# Designing a minibinder against a PA2169 family four-helix-bundle protein

The target was a PA2169 family four-helix-bundle protein from Acidimicrobiia.

Target sequence: MSTDEAVTKDLLQTLEDGREGYAKGAEKLGELDQPALVTTFNEMSAQRQTFADELQGMANAYGDDPDRSGSVAAALHRGWMSLTDALTKDTPEAVLEAARQGDDHAVTEYEKALDNDDVSADLRAVVERQLAGIRAARDTVAALASSTD

Starting minibinder sequence: SLSDALYVDENGDLVPAAERRLRDEFKRRLRRALKEHYPEGVAGMSEKELDDEIENYASSAISLGKFNIKNGLSVKKFEEALDAFIEAVVQ

Predicted complex (target, then binder):
């Protein structure tokens, strides 16, 4: 498996974690009567889906079935969702903090991908642009967390 | 486990020794669970790749736990949440 294929598969899982995390966060914020935050979280979830579609499009060019996400990645995703469900109080502040931690996780995965010198220039450019978007989302969530105090 | 007074300082922050123990224990349990229950998936990863993923999730889990402990969550409830992570992994 090429470096690009391996990195793309890892980031596809990371993006799915983010998509689902933001979607579930939006559901909880709706229960908490936070419609402006619901809108923001749905936009962040949609952004993650857009990024995943871009990477999936690149992965299709590898000519094989690119969706070989490991059972390890799926298990870790379930673990993370279960932990955040158990920890996240029914408050907007707790939901925002879970999102911040999910975004920090995603930033770490994207930075790891960029530290890999064997990543092609085309994939690197996409990952750099998507990382900038993820960092902007993290900053937005952090600002919202400060204002809901 | 020890009482909350040995885990949390006067500012509501998880003390460094407790944080390290919780992180190390969680990472050890997670690594064991993944190797035991997903041996083919683990075999497809280098040791570095596996360690990095475990560390990234552990760091996120600990940071979220510290936030919630500062906001009134007991260390026991945080330990239960870490257990829930492991339980979901082995499901």
């Amino acid at each position: 498996m090429s470096t690009d294929e391996a990195v793309t598969k890892d980031l596809l899982q990371t993006l799915e974690d983010g998509r689902e995390g933001y979607a579930k966060g939006a559901e909880k914020l709706g229960e908490l009567d936070q419609p402006a935050l619901v809108t923001t979280f749905n936009e962040m979830s949609a952004q993650r889906q857009t990024f995943a579609d871009e990477l999936q499009g690149m992965a299709n060019a590898y000519g094989d079935d690119p969706d070989r996400s490991g059972s390890v990645a799926a298990a870790l995703h379930r673990g993370w969702m279960s932990l955040t469900d158990a920890l996240t109080k029914d408050t907007p502040e707790a939901v925002l903090e879970a999102a911040r931690q999910g975004d920090d996780h995603a930033v770490t995965e994207y930075e790891k991908a960029l530290d890999n010198d064997d990543v092609s220039a085309d994939l690197r450019a996409v990952v750099e642009r998507q990382l900038a978007g993820i960092r902007a989302a993290r900053d937005t969530v952090a600002a919202l967390a400060s204002s809901t105090d | 486990s020890l009482s909350d007074a040995l885990y949390v300082d006067e500012n509501g922050d998880l003390v460094p020794a407790a944080e390290r123990r919780l992180r190390d224990e969680f990472k050890r349990r997670l690594r064991r669970a993944l190797k035991e229950h997903y041996p083919e998936g683990v075999a497809g990863m280098s040791e570095k790749e596996l360690d990095d993923e475990i560390e990234n999730y552990a760091s996120s889990a600990i940071s979220l736990g510290k936030f919630n402990i500062k906001n009134g969550l007991s260390v026991k409830k945080f330990e239960e949440a870490l257990d829930a992570f492991i339980e979901a992994v082995v499901q």

All structures and outcomes described here came from computer models, and none was checked by experiment.

## The middle and far end of binder helix 3

Round 1 introduced L64->F, N68->Q and L73->Q, and the predicted binding was worse than that of the starting design. In the binder's third helix, L64 had nestled among target T84, L87, E97, A98 and Q101, and the larger phenylalanine also reached W80 and T88. Both glutamines leaned on target L87, with Q73 hydrogen bonding to its backbone. However, binder N56 lost its hydrogen bond to the target H105 backbone, and binder Y57 its bond to D17. Local gains may have come at the expense of the fit farther along the helix.

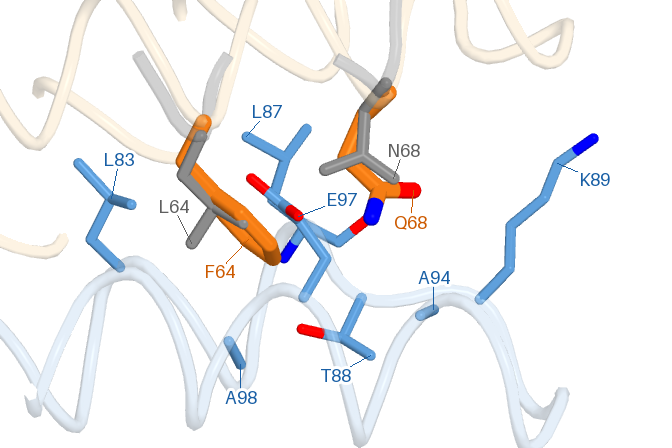
L64->F and N68->Q near target L87, T88, E97 and A98, with old side chains in gray, new ones in orange and target residues in blue. Dashes in these pictures mark polar contacts in a single prediction; the text follows the consensus of the predictions, so the two can differ.

Following N56->T, A81->Y and A84->M in round 2, the modelled complex was about equally stable, and the starting design remained the running best. Binder N56 had hydrogen bonded to target H105 and E109, whereas threonine merely rested against H105. On binder helix 4, Y81 and M84 both reached target A86, which may have offset the lost polar contacts.

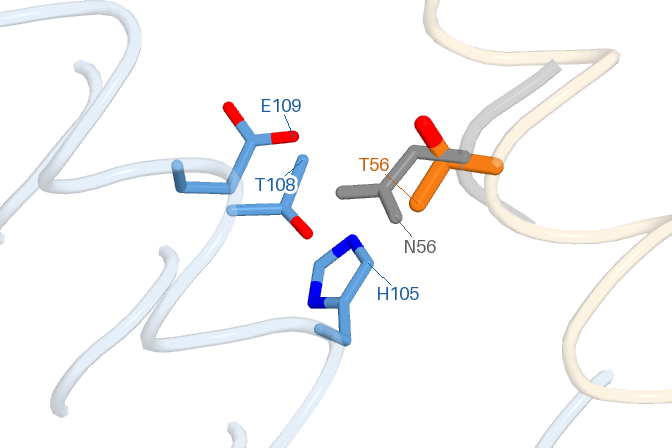
N56->T beside target H105, T108 and E109.

Round 3 evaluated S60->R, F67->L and A81->V, and the prediction was unfavorable. Arginine kept the serine's contact with target W80 and added a hydrogen bond to H105, while L67 and V81 each touched more of the target than their predecessors. Yet binder N56 lost its hold on target T108, E109 and the H105 backbone. The long arginine may have disturbed this neighbor one helical turn away, although it was not tested alone.

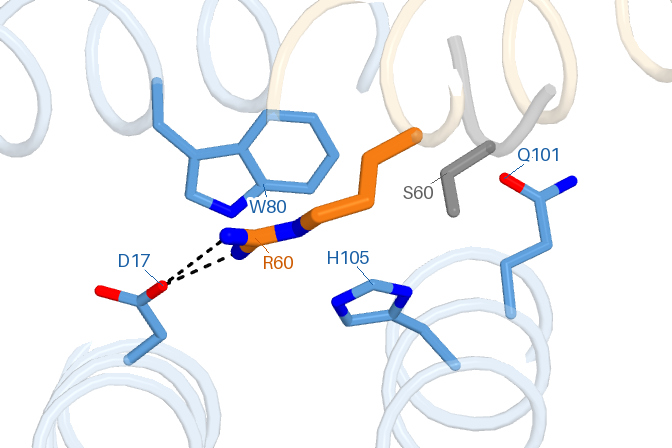
S60->R among target D17, W80, Q101 and H105.

With S60->A, L73->K and Q91->R in place for round 4, the binder was expected to bind about as well as before. Alanine lay against target W80 as serine had. Binder K73 formed a salt bridge with target D90, but R91 brought a positive charge close to target R78, and binder N56 came away from H105. Gains and losses plausibly cancelled, and the replacements were not kept.

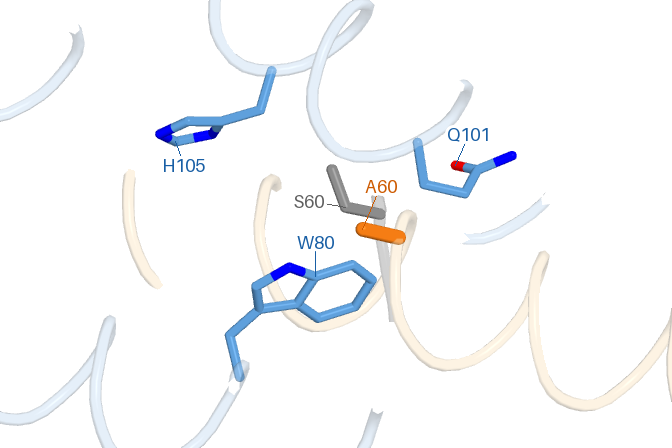
S60->A near target W80, Q101 and H105.

In round 5, N68->D alone left predicted binding essentially unchanged. The binder's asparagine had only grazed target L87 and A94. Aspartate sat closer to L87, but a carboxylate has little to offer a leucine, which may explain the lack of benefit. The starting design stayed in place.

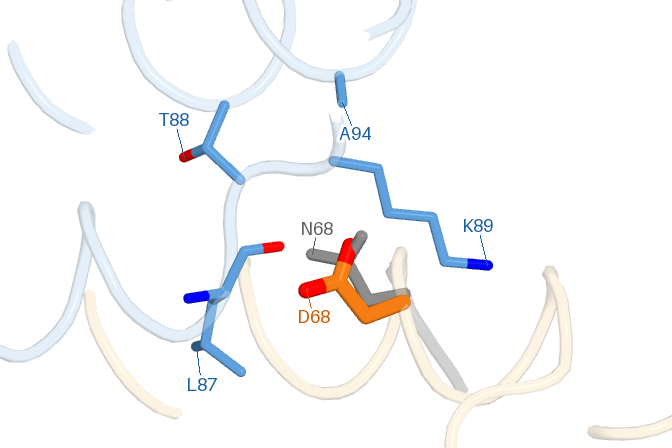
N68->D near target L87, T88, K89 and A94.

## Binder helix 3 along target L76, W80 and L87

Applied to the binder in round 6, E53->L was predicted to be beneficial. The glutamate had formed a salt bridge with target K112 but also lay near the negatively charged E109. Leucine gave up both interactions and settled against target L76. Relieving the repulsion and covering a nonpolar side chain apparently outweighed the salt bridge, and this design became the running best.

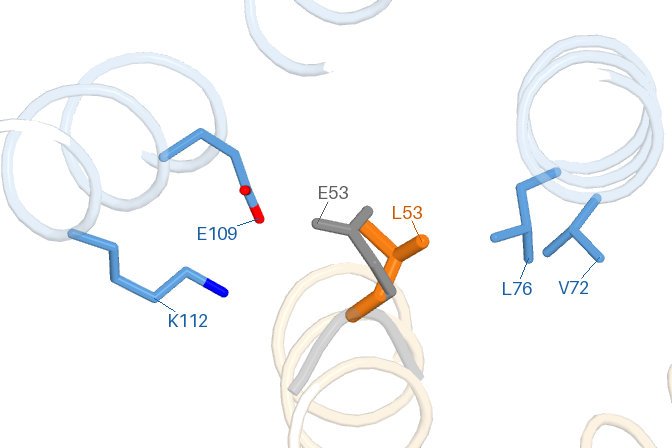
E53->L among target V72, L76, E109 and K112.

Round 7 tried S60->N, and the predicted binding was far worse. Asparagine touched target W80, as serine had, without gaining a hydrogen bond. Meanwhile binder N56 lost target T108 and the H105 backbone, and binder Y57 lost its bond to D17. In these surroundings, the larger side chain seemed to unsettle its neighbors.

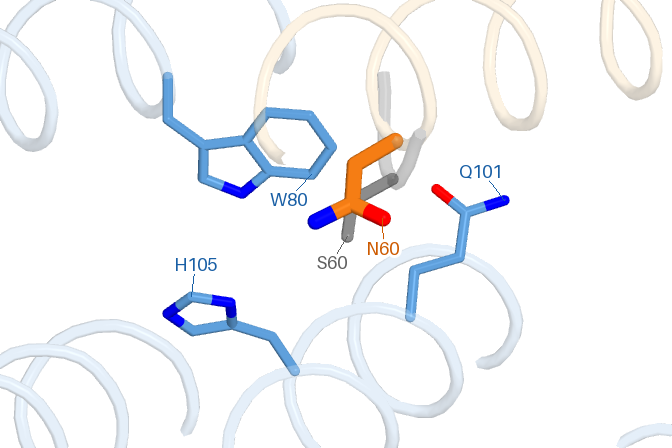
S60->N beside target W80, Q101 and H105.

Following Y57->S in round 8, the modelled complex was far less stable. The binder's tyrosine had spanned target L76, W80 and H105 and hydrogen bonded to D17. Serine scarcely reached L76, and the adjacent binder N56 also lost H105. This single replacement suggested that the aromatic ring both filled the center of the interface and helped position the polar contacts beside it.

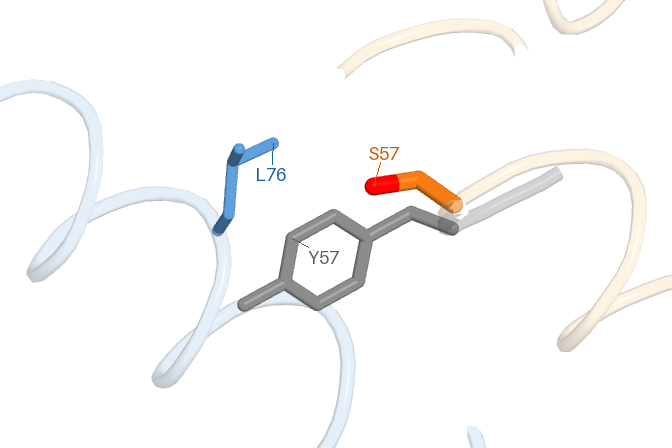
Y57->S near target L76, with the old binder laid onto the new pose.

Round 9 evaluated G41->A, L64->T and N68->Q, and the prediction was strongly unfavorable. Of the target residues that had surrounded binder L64, the short, polar threonine retained only L87, which Q68 merely brushed. In binder helix 2, A41 lacked the backbone hydrogen bond that glycine had made with target R68. Either loss could have contributed.

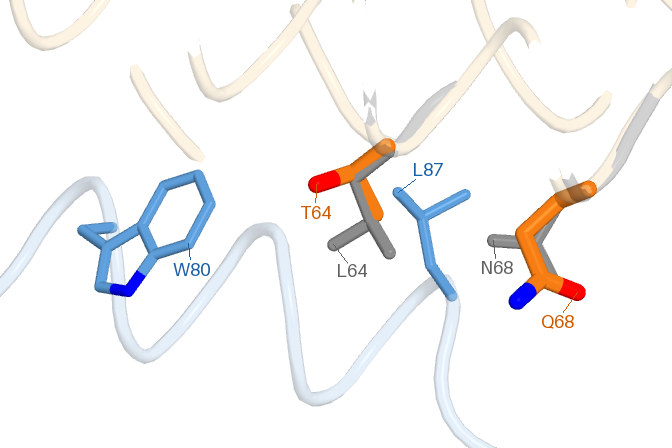
L64->T and N68->Q near target W80 and L87, with the old binder laid onto the new pose.

## The region around target K112 and H105

With P16->E, E49->D and L82->M in place for round 10, the binder was expected to bind better. E49 had had no consistent partner on the target, but the shorter aspartate formed a salt bridge with K112. Binder D52 paired with the same lysine, although binder K48 also drew near it. Position 16 stayed clear of the target, and M82 touched target L83 more lightly than leucine had. The salt bridges offered the likeliest explanation, but no replacement was isolated. All three were carried forward in the new running best.

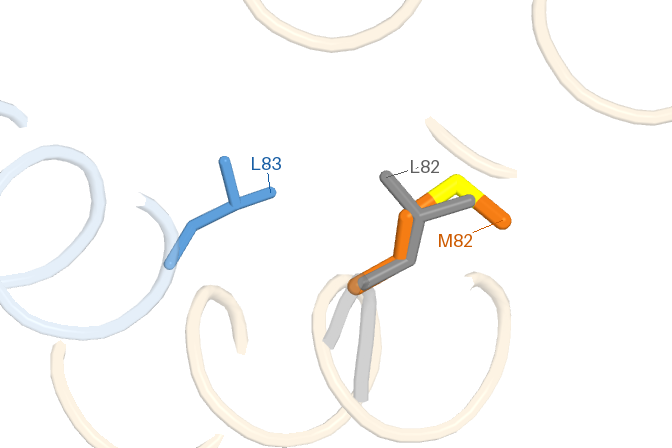
L82->M beside target L83.

In round 11, S60->N on this updated binder greatly weakened predicted binding. This time the asparagine hydrogen bonded to target H105 as well as touching W80, but binder D49 and D52 both lost their salt bridges to K112. Accommodating it apparently shifted the helix at a cost that the new bond did not repay.

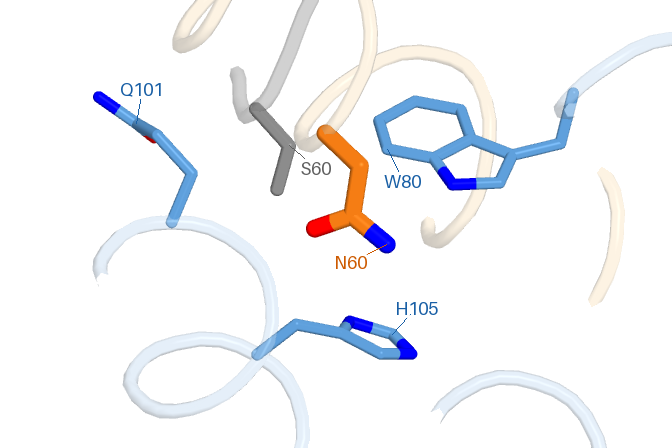
S60->N near target W80, Q101 and H105.

Applied in round 12, N56->S was predicted to be detrimental. Serine kept a hydrogen bond to target H105 but lost the asparagine's bonds to E109 and the H105 backbone, along with the contact with T108. The longer amide, both a donor and an acceptor, seemed better able to span these partners. Threonine had been tolerated here in round 2, but only alongside other replacements.

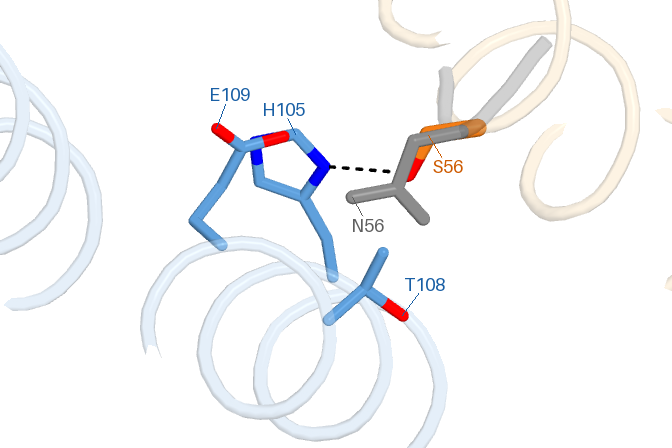
N56->S beside target H105, T108 and E109.

## The nonpolar face and its borders

Round 13 combined E40->D, Y57->P and L64->I, and the predicted binding was far worse. Proline removed the binder's ring from target W80 and H105, and it is also poorly suited to the middle of a helix. I64 met target W80 in place of the leucine's usual partners, while D40 lost a faint contact with target R68. Given round 8, losing the tyrosine could have been enough.

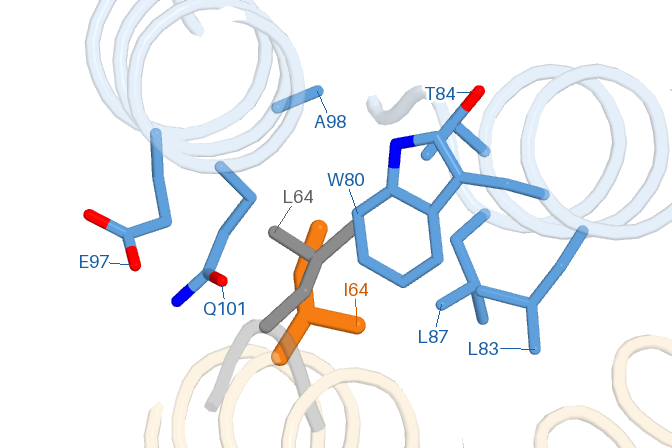
L64->I among target W80, T84, L87, E97 and A98.

Following D49->Y, A88->T and V89->I in round 14, the modelled complex was far less stable. Binder Y49 hydrogen bonded to target D10, but the salt bridges from positions 49 and 52 to K112 disappeared. At the end of binder helix 4, T88 gained a hydrogen bond to target S82 and I89 stayed against A75, yet neither kept its backbone bond to R78. Anchors were thus lost at two separate edges, and their shares in the outcome could not be separated.

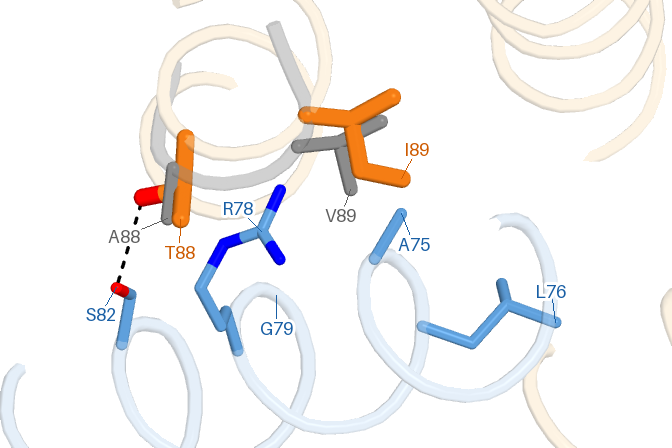
A88->T and V89->I near target A75, R78, G79 and S82.

Round 15 evaluated L34->G, L53->A and G65->S, and the prediction was strongly unfavorable. L34, in binder helix 1, had covered target V72 and L76, and glycine left it no side chain to do so. A53 hardly reached L76, and S65 stayed as marginal to target L87 as glycine had been. Stripping both leucines from one nonpolar patch probably did the damage, and the salt bridges to target K112 vanished too.

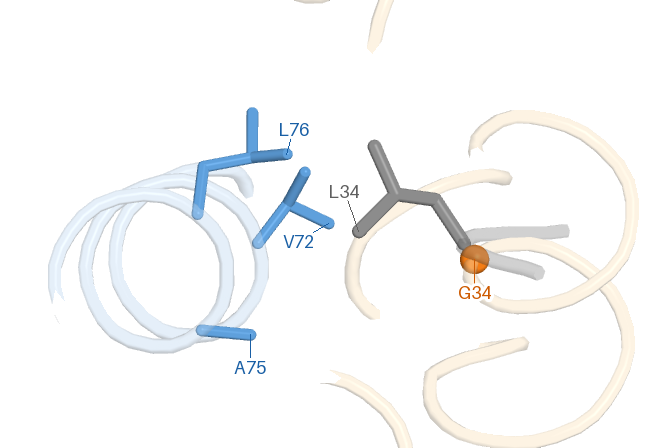
L34->G near target V72, A75 and L76.

## Binder helix 3 opposite target Q101 and H105

With S60->N, S63->G and N68->L in place for round 16, the binder was expected to bind better. N60 now lay against target W80, Q101 and H105, hydrogen bonding to H105 and to the Q101 backbone. G63 largely gave up the serine's contact with Q101, and L68 made nonpolar contact with target L87 and A94. Binder Y57 lost its bond to target D17 but gained contact with H77.

Because S60->N alone had twice fared badly, its companions evidently mattered. Removing the side chain at binder position 63 may have let the asparagine approach target Q101, or L68 may have steadied the helix. The three were carried forward together as the running best.

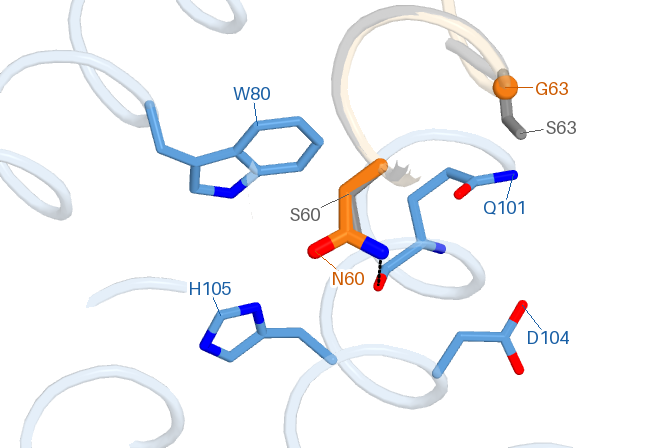
S60->N and S63->G near target W80, Q101, D104 and H105.

In round 17, S59->P, L68->T and K77->L greatly weakened predicted binding. Binder T68 kept target L87 but lost A94, while positions 59 and 77 remained at the fringe of the interface. Binder D49 also lost its salt bridge to target K112. Proline, which cannot donate a backbone hydrogen bond, may have distorted helix 3.

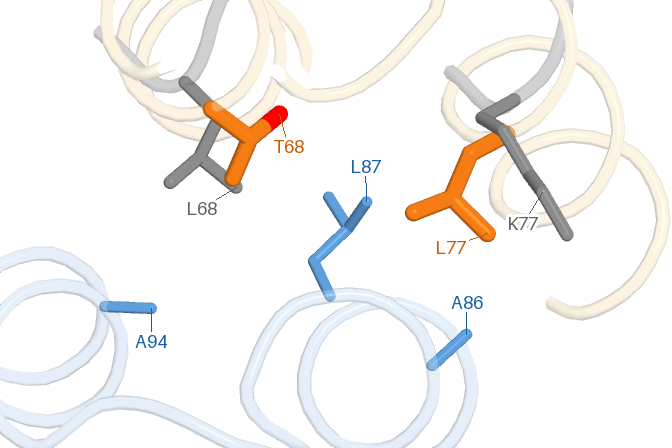
L68->T and K77->L near target A86, L87 and A94.

Applied in round 18, K48->W, L50->I and N60->Y were predicted to be highly detrimental. Binder W48 removed a positive charge near target K112, but neither it nor I50 held any lasting contact. Y60 kept target W80 and a hydrogen bond to H105 while losing Q101, and binder N56 lost the H105 backbone. The ring may have been too bulky for the asparagine's niche.

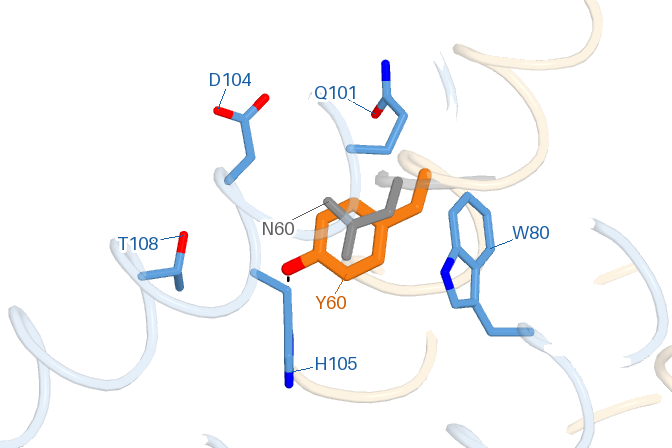
N60->Y among target W80, Q101, H105 and T108.

Round 19 introduced E40->T, D52->F and N60->L, and the predicted binding was far worse. Binder L60 touched the same target residues as asparagine, but its side chain could not hydrogen bond. F52 traded the salt bridge with target K112 for nonpolar contact with T108 and K112, and T40 lost a slight contact with target R68. Binder N56 also lost its bonds to H105. This stretch of the target seemed to need polar partners as well as a matching shape.

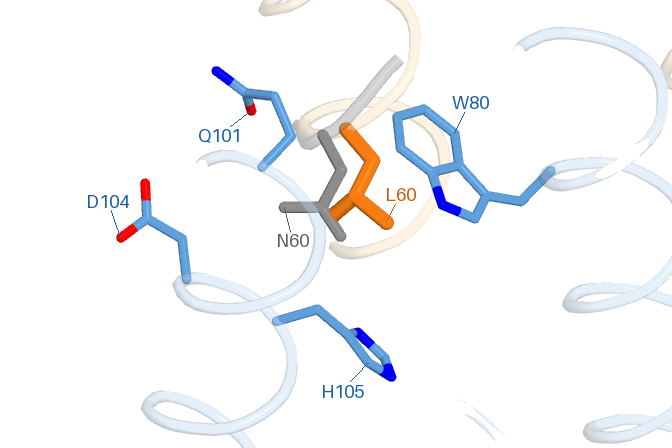
N60->L beside target W80, Q101, D104 and H105.

## What the target wants from a binder

The best design overall came from round 16 and carried P16->E, E49->D, E53->L, S60->N, S63->G, N68->L and L82->M. It was predicted to bind far better than the starting design, with a confidently modelled interface.

Final sequence: SLSDALYVDENGDLVEAAERRLRDEFKRRLRRALKEHYPEGVAGMSEKDLDDLIENYASNAIGLGKFLIKNGLSVKKFEEAMDAFIEAVVQ

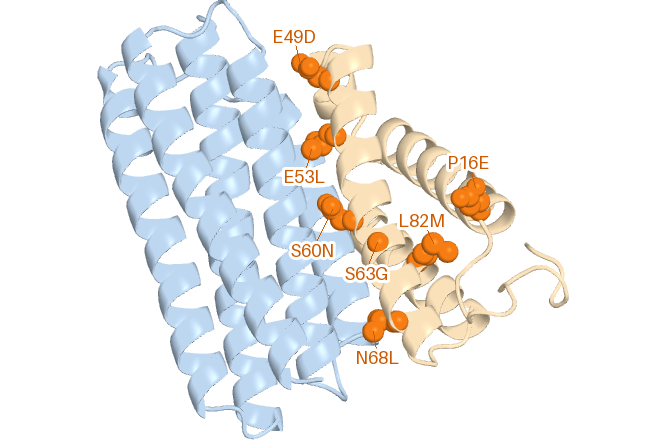
The whole final complex, with the target in pale blue, the binder in pale orange and the side chains that differ from the start as orange spheres.

The predictions favored nonpolar cover for the target surface running from V72 and L76 through W80 to L87. Binder L34 and L53 covered the L76 end, the aromatic Y57 filled the center, and L64 and L68 met L87. Binder L30 and F85 also lay on this surface, although neither was varied.

Along the borders, the models favored compact polar side chains: aspartates at binder positions 49 and 52 for target K112, and asparagines at 56 and 60 around H105. N60 was favored only in the company of G63 and L68. The best design also kept backbone hydrogen bonds from binder A88 and V89 to target R78.

The predictions argued against shrinking Y57 or N56 to serine, and against a glutamate at position 53, close to target E109. With less certainty, since these replacements came in groups, they disfavored trimming the interface leucines, putting proline in helix 3, and placing large or purely nonpolar side chains at position 60. New contacts generally brought no predicted gain when they came at the cost of the binder's existing hold on target H105 or K112.